# Mutating an antibody Fv against acyl carrier protein

Target, acyl carrier protein from Gammaproteobacteria: MAHTKQEILDHINGVLVDLFEIEEEKLVPEAKLYDDLDIDSIDTIDLLIELKKFVGRDIDADAFIDARTIGEVADVIHKM

Starting Fv, with heavy (HC) and light (LC) chains each numbered sequentially: VH: EVQLVESGGGLVQPGGSLRLSCAASGFTFSNFTMSWVRQAPGKGLEWVSLIGLSGSTTYYADSVKGRFTISRDNSKNTLYLQMNSLRAEDTAVYYCAREQQMWSSWGFDVWGQGTLVTVSS VL: DIQMTQSPSSLSASVGDRVTITCQASQDIGDYLNWYQQKPGKAPKLLIYDATSLQTGVPSRFSGSGSGTDFTFTISSLQPEDIATYYCQQNKGGTSTFGQGTKVEIK

Folding the sequences together gives this model.
Amino acid sequence: MAHTKQEILDHINGVLVDLFEIEEEKLVPEAKLYDDLDIDSIDTIDLLIELKKFVGRDIDADAFIDARTIGEVADVIHKM
Amino acid sequence: EVQLVESGGGLVQPGGSLRLSCAASGFTFSNFTMSWVRQAPGKGLEWVSLIGLSGSTTYYADSVKGRFTISRDNSKNTLYLQMNSLRAEDTAVYYCAREQQMWSSWGFDVWGQGTLVTVSS
Amino acid sequence: DIQMTQSPSSLSASVGDRVTITCQASQDIGDYLNWYQQKPGKAPKLLIYDATSLQTGVPSRFSGSGSGTDFTFTISSLQPEDIATYYCQQNKGGTSTFGQGTKVEIK
Repeated sequence: MAHTKQEILDHINGVLVDLFEIEEEKLVPEAKLYDDLDIDSIDTIDLLIELKKFVGRDIDADAFIDARTIGEVADVIHKM
Repeated sequence: EVQLVESGGGLVQPGGSLRLSCAASGFTFSNFTMSWVRQAPGKGLEWVSLIGLSGSTTYYADSVKGRFTISRDNSKNTLYLQMNSLRAEDTAVYYCAREQQMWSSWGFDVWGQGTLVTVSS
Repeated sequence: DIQMTQSPSSLSASVGDRVTITCQASQDIGDYLNWYQQKPGKAPKLLIYDATSLQTGVPSRFSGSGSGTDFTFTISSLQPEDIATYYCQQNKGGTSTFGQGTKVEIK
């Protein structure tokens, strides 16, 4: 709840670099997790686990039903 | 092999009810959002309803809202559509369709063969 | 509710012709736009997702372009097996709407 959108974006980008080895120049809010960054079904689970740790509570996967980009994922988390 | 198989269609009188089932195999069902799409004879495609991975989030087309209920049982790899208060305009082939997992939307990449629902006096 | 207006409703072209179908959304849908092919008696088949991305196994003569409200689907060189009805579909916001379809025939 206390996180700004920028703090959320920074965390997501950090996870993408550190755990998924995504090149920093690809990490723009408009980047599509699957199409631009090649996040697959296994990476999806790992990313959700990291987001749950960051938020400090369980997250229903259905919360992301209409989120495909880094920015959209951050928006969902920001509104929590 | 990835498959979706619809069942439960048939002839029903106006005001009646039917429950459609869609059996999924060959993929991890609980990782995908699912939809029902219908097509009246000789007409175009009409999206009916979508359900999220856990089943906690649902969406409906205005034409069916309040009459149809989408649900899923992830332990049985099965999607359902409960159709109540059926009308003649609900006559269609009903397809179940798979969308890609969360954080990705590929449109409906896997479809069943459809089940015919006919609503007629 | 987002409305999708697809043009034309039907067309006839020769083998080898370039075929263009357009789709217009009633509001900005970004690139949440997909294209399907449906042959008589068969379920639809996804060809293009996210406005421009080619689904696996789909021939490269199929392509999509556009964003926002105006979208175009192109068959660069029409083949006999491309006789079908083509649909656009928006899937922004958890709900979905199909265009009315475009029937493509060979002259």

All structures and binding changes here were predicted by a computational model, not measured.

## 1. HC S54→R

HC S54→R left predicted affinity about the same. Serine's side chain had hydrogen-bonded to target D60 and D62. Arginine instead formed a salt bridge with D60 and kept the backbone bond to D62, apparently an even trade. The starting Fv remained the working design.

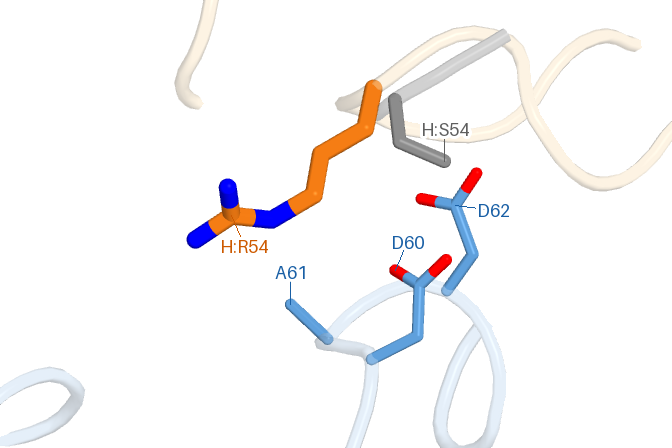
HC S54→R near target D60, A61 and D62, with the old side chain gray, the new one orange and target residues blue. In every panel, a dashed line is a polar contact in that particular model; the discussion ignores those that don't recur across predictions.

## 2. HC L50→I and LC G94→F

With HC L50→I and LC G94→F, the mutant was less likely to bind, by the model, and was dropped. Phenylalanine settled against target I65 and D66, but isoleucine lost leucine's contact with I65, and HC Y59 also disengaged. The new packing may not have compensated.

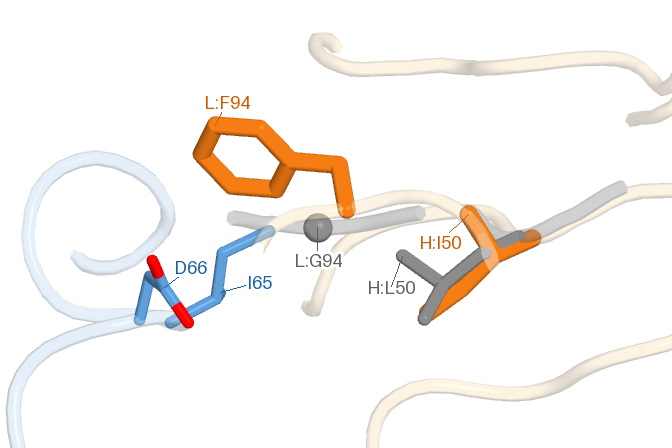
HC L50→I and LC G94→F beside target I65 and D66.

## 3. LC Y49→F

The framework mutation LC Y49→F made little difference to predicted affinity and was not kept. Removing the hydroxyl cost a hydrogen bond to target D35, perhaps offset by a new backbone bond from LC N91 to target R68.

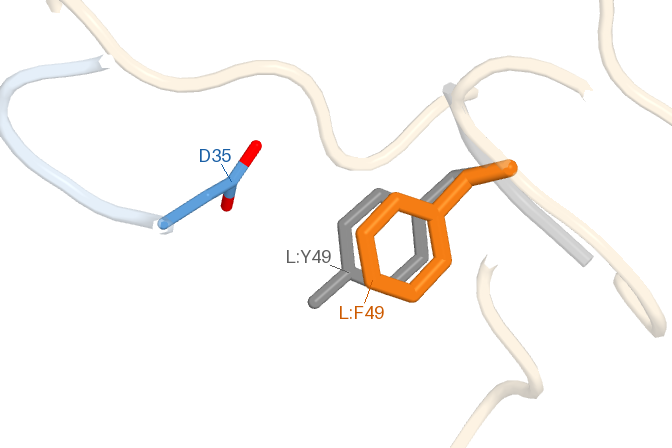
LC Y49→F next to target D35.

## 4. HC S54→K and S104→R

Combining HC S54→K and S104→R lowered predicted affinity, so both serines stayed. HC S54 had bonded to target D60 and D62, while HC S104 lay against target Y34. The mutant could not be placed reliably, leaving no trustworthy contacts to explain the decline.

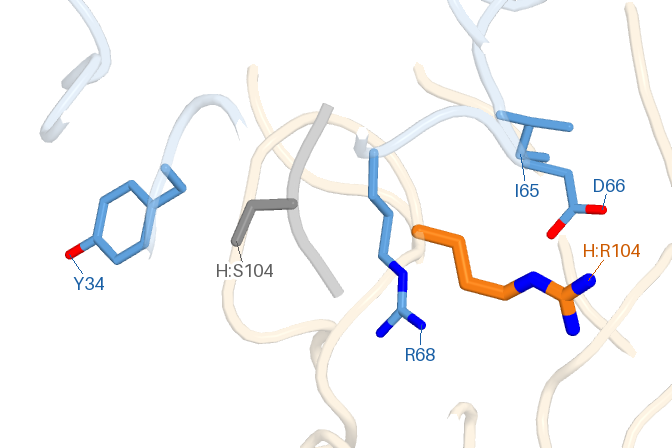
HC S104→R laid onto the earlier design's pose, with target Y34, I65, D66 and R68.

## 5. HC Q100→R

HC Q100→R raised predicted affinity, and this mutant became the working design. In CDR-H3, glutamine had only grazed target Y34. Arginine hydrogen-bonded to the backbone of target I65 and formed a salt bridge with D66. Its reach and positive charge probably suited this acidic loop, although LC G93 lost its bond there.

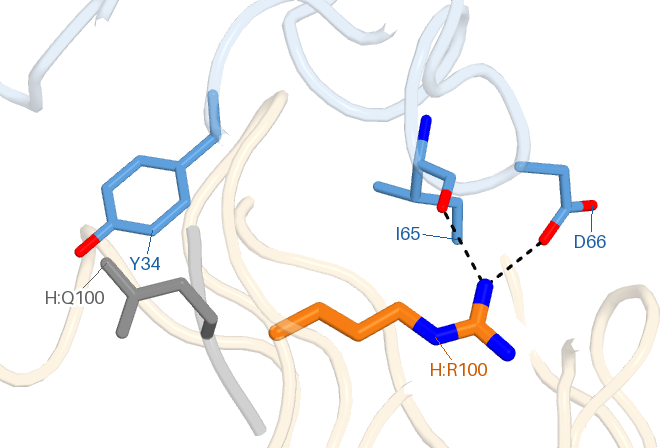
HC Q100→R among target Y34, I65 and D66.

## 6. LC D50→V

The LC D50→V mutant was expected to be a weaker binder and was discarded. The CDR-L2 aspartate had sat near the like-charged target D35 but paired with target R68. Valine removed both interactions, suggesting that the salt bridge outweighed the repulsion.

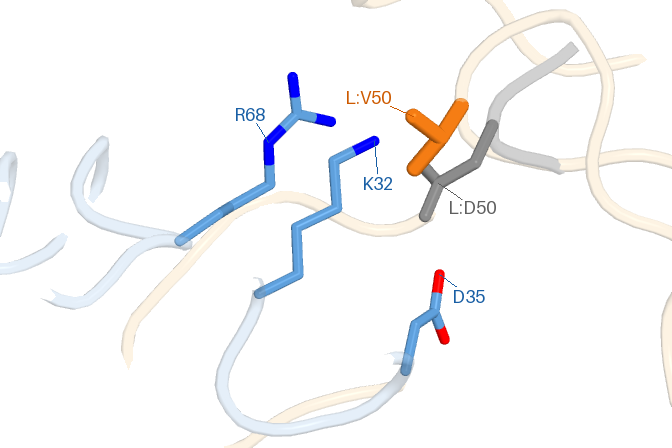
LC D50→V with target K32, D35 and R68.

## 7. HC S54→M and W103→P

After HC S54→M and W103→P, predicted affinity was far lower, and neither was retained. Tryptophan had nestled among hydrophobic target residues, including L33, L47, F64 and V73. Proline lacks that bulk and restricts the backbone, while methionine lacks the hydroxyl that bonded to target D60 and D62. Either could have mattered, but the mutant's placement was too uncertain to tell.

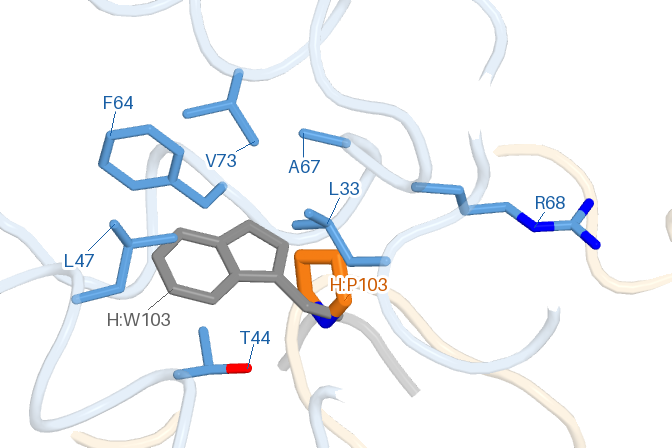
HC W103→P amid target residues including L33, L47, F64 and V73.

## 8. HC E99→R and LC Y32→R

Together, HC E99→R and LC Y32→R made the Fv far more likely to bind, by the model. Both entered the working design.

HC E99 had made no stable contact, whereas its replacement lay against target I65 and bonded to its backbone. In CDR-L1, tyrosine had touched target R68 and hydrogen-bonded to E72. Arginine formed salt bridges with target D66 and E72 and bonded to the D66 backbone. The added positive charge plausibly complemented this surface, though neither mutation was tested alone.

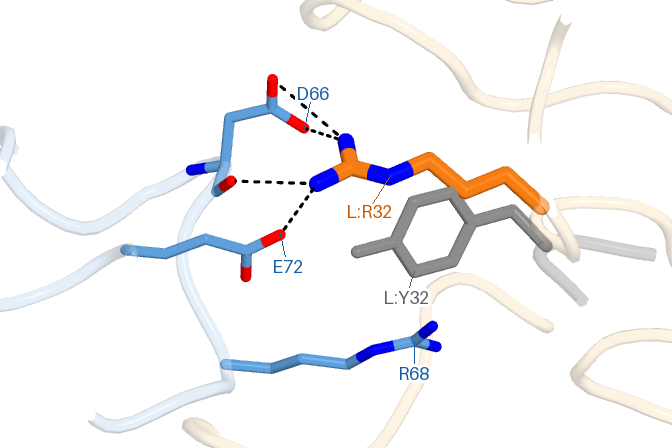
LC Y32→R beside target D66, R68 and E72.

## 9. HC Q101→L and W106→I

Predicted affinity fell with HC Q101→L and W106→I, and the pair was dropped. Leucine touched target S41 but could not reproduce glutamine's hydrogen bonds to Y34 and S41. Isoleucine lost tryptophan's bonds and packing along target I65 to R68. Purely aliphatic side chains seemed a poor exchange for these partly polar contacts.

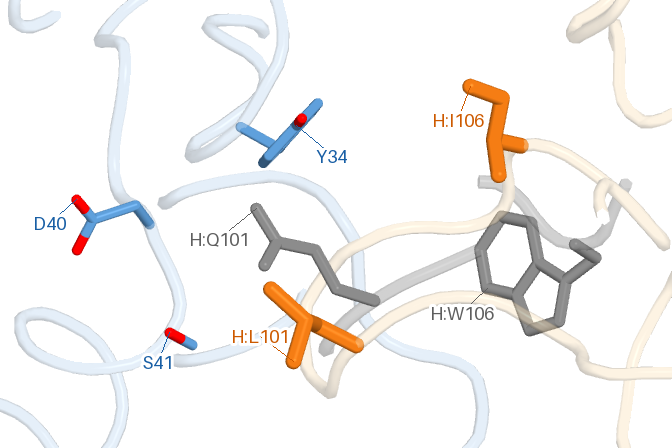
HC Q101→L and W106→I with target Y34, D40 and S41, the old binder laid onto the new pose.

## 10. HC G55→L and S105→R

A much weaker binder was expected from HC G55→L with S105→R, so neither advanced. Arginine rested against target Y34, where serine had merely brushed target R68. However, leucine lost glycine's backbone bond to target D62, and HC T33 and L50 let go of target I65. CDR-H2 may have needed glycine's flexibility, but the arginine could also have contributed.

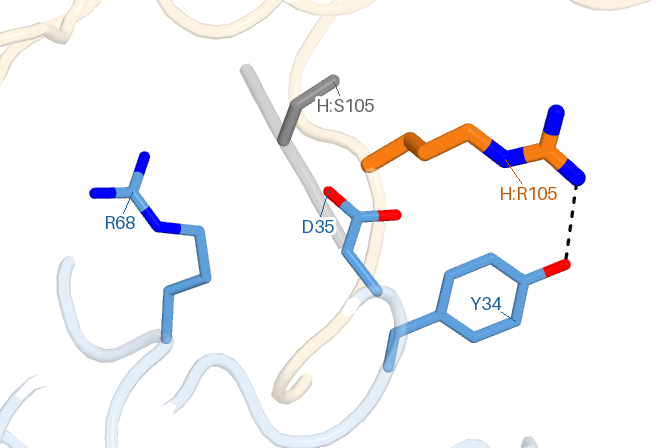
HC S105→R near target Y34, D35 and R68.

## 11. HC S56→K and S105→A

HC S56→K plus S105→A gave lower predicted affinity, leaving the working design unchanged. Lysine replaced serine's hydrogen bonds to target D60 and D62 with a salt bridge to D60, and HC G55 lost its bond to target D62. Alanine, like serine, scarcely reached target R68. The loosened CDR-H2 network was a plausible cause.

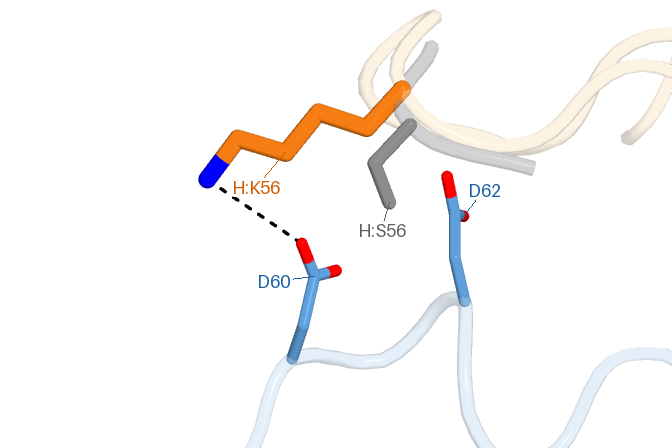
HC S56→K beside target D60 and D62.

## 12. HC N31→Q and S105→Q

By the model, HC N31→Q with S105→Q was less likely to bind, and it was set aside. In CDR-H1, asparagine's contact with target S41 faded to a light touch on S41 and I45. HC Q105 found no lasting partner. HC Q101 and W103 lost hydrogen bonds to target Y34 but gained packing elsewhere, so the contacts gave no clear explanation.

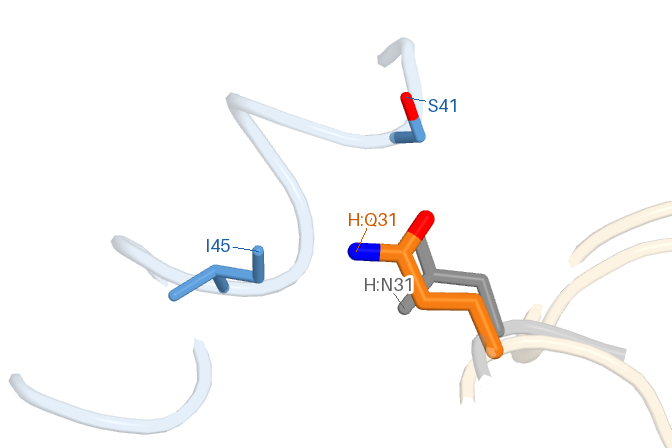
HC N31→Q near target S41 and I45.

## 13. HC S54→T and T57→A

The mutant carrying HC S54→T and T57→A was expected to be a stronger binder and became the working design. Threonine preserved serine's hydrogen bonds to target D60 and D62 while adding packing against both. Alanine kept the backbone bond and packing at target D62 but gave up I65. Together, they may have fitted CDR-H2 more closely around the aspartates.

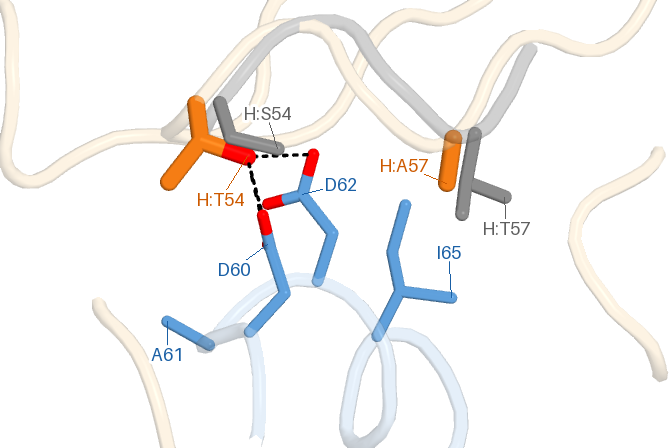
HC S54→T and T57→A with target D60, A61, D62 and I65.

## 14. HC Q101→F and W103→D

Introducing HC Q101→F and W103→D lowered predicted affinity, and both were discarded. Phenylalanine exchanged glutamine's hydrogen bonds for contact with target L48, A61, F64 and I65. Aspartate retained only target Y34 from tryptophan's broad footprint. A short, charged side chain probably suited that hydrophobic pocket poorly.

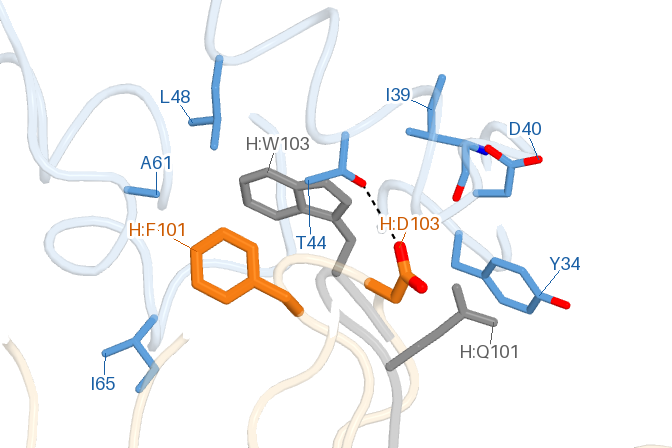
HC Q101→F and W103→D among target residues including Y34, T44, L48 and I65.

## 15. HC S104→G and S105→G

Predicted affinity was higher with HC S104→G and S105→G, and both joined the working design. The glycines' own contacts did not explain this: position 104 loosened its contact with target Y34, and 105 still only skimmed target R68. Added flexibility may have let CDR-H3 resettle, since HC R100 gained a salt bridge with target D35 and HC Q101 reached target D40. LC D50, meanwhile, lost a bridge to target K32.

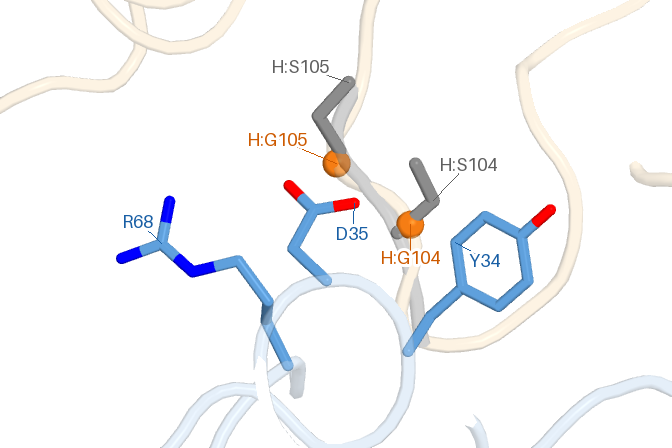
HC S104→G and S105→G near target Y34, D35 and R68.

## The final design

The best design combined HC S54→T, T57→A, E99→R, Q100→R, S104→G and S105→G with LC Y32→R. Its predicted affinity was far higher than the starting Fv's, and its interface was modelled with confidence.

Final sequence: VH: EVQLVESGGGLVQPGGSLRLSCAASGFTFSNFTMSWVRQAPGKGLEWVSLIGLTGSATYYADSVKGRFTISRDNSKNTLYLQMNSLRAEDTAVYYCARRRQMWGGWGFDVWGQGTLVTVSS VL: DIQMTQSPSSLSASVGDRVTITCQASQDIGDRLNWYQQKPGKAPKLLIYDATSLQTGVPSRFSGSGSGTDFTFTISSLQPEDIATYYCQQNKGGTSTFGQGTKVEIK

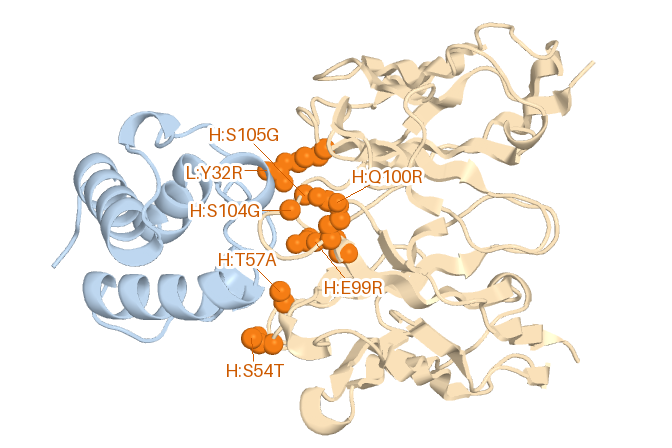
The final complex, with the target pale blue, the binder pale orange and side chains that differ from the start as orange spheres.

## What the predictions favored

The predictions favored a large aromatic anchor at HC W103, against target L33, I39, F64 and V73, with hydrophobic HC M102 alongside. HC Q101 beside target Y34 and HC W106 along target I65 to R68 supplied side chains able both to pack and to hydrogen-bond.

Positive charge was favored at particular sites. Arginines at HC 99, HC 100 and LC 32 reached the target's I65 backbone and its acidic D35, D66 and E72. Target D60 and D62 were instead well served by small, neutral residues at HC 54 to 57, offering hydroxyl and backbone hydrogen bonds. Glycines were preferred as a pair at HC 104 and 105.

The predictions argued against making LC D50 hydrophobic and losing its pairing with target R68. They also discouraged replacing either CDR-H3 tryptophan, making HC Q101 nonpolar, or putting long side chains at HC 55, 56, 104 and 105, although those warnings all came from paired mutations.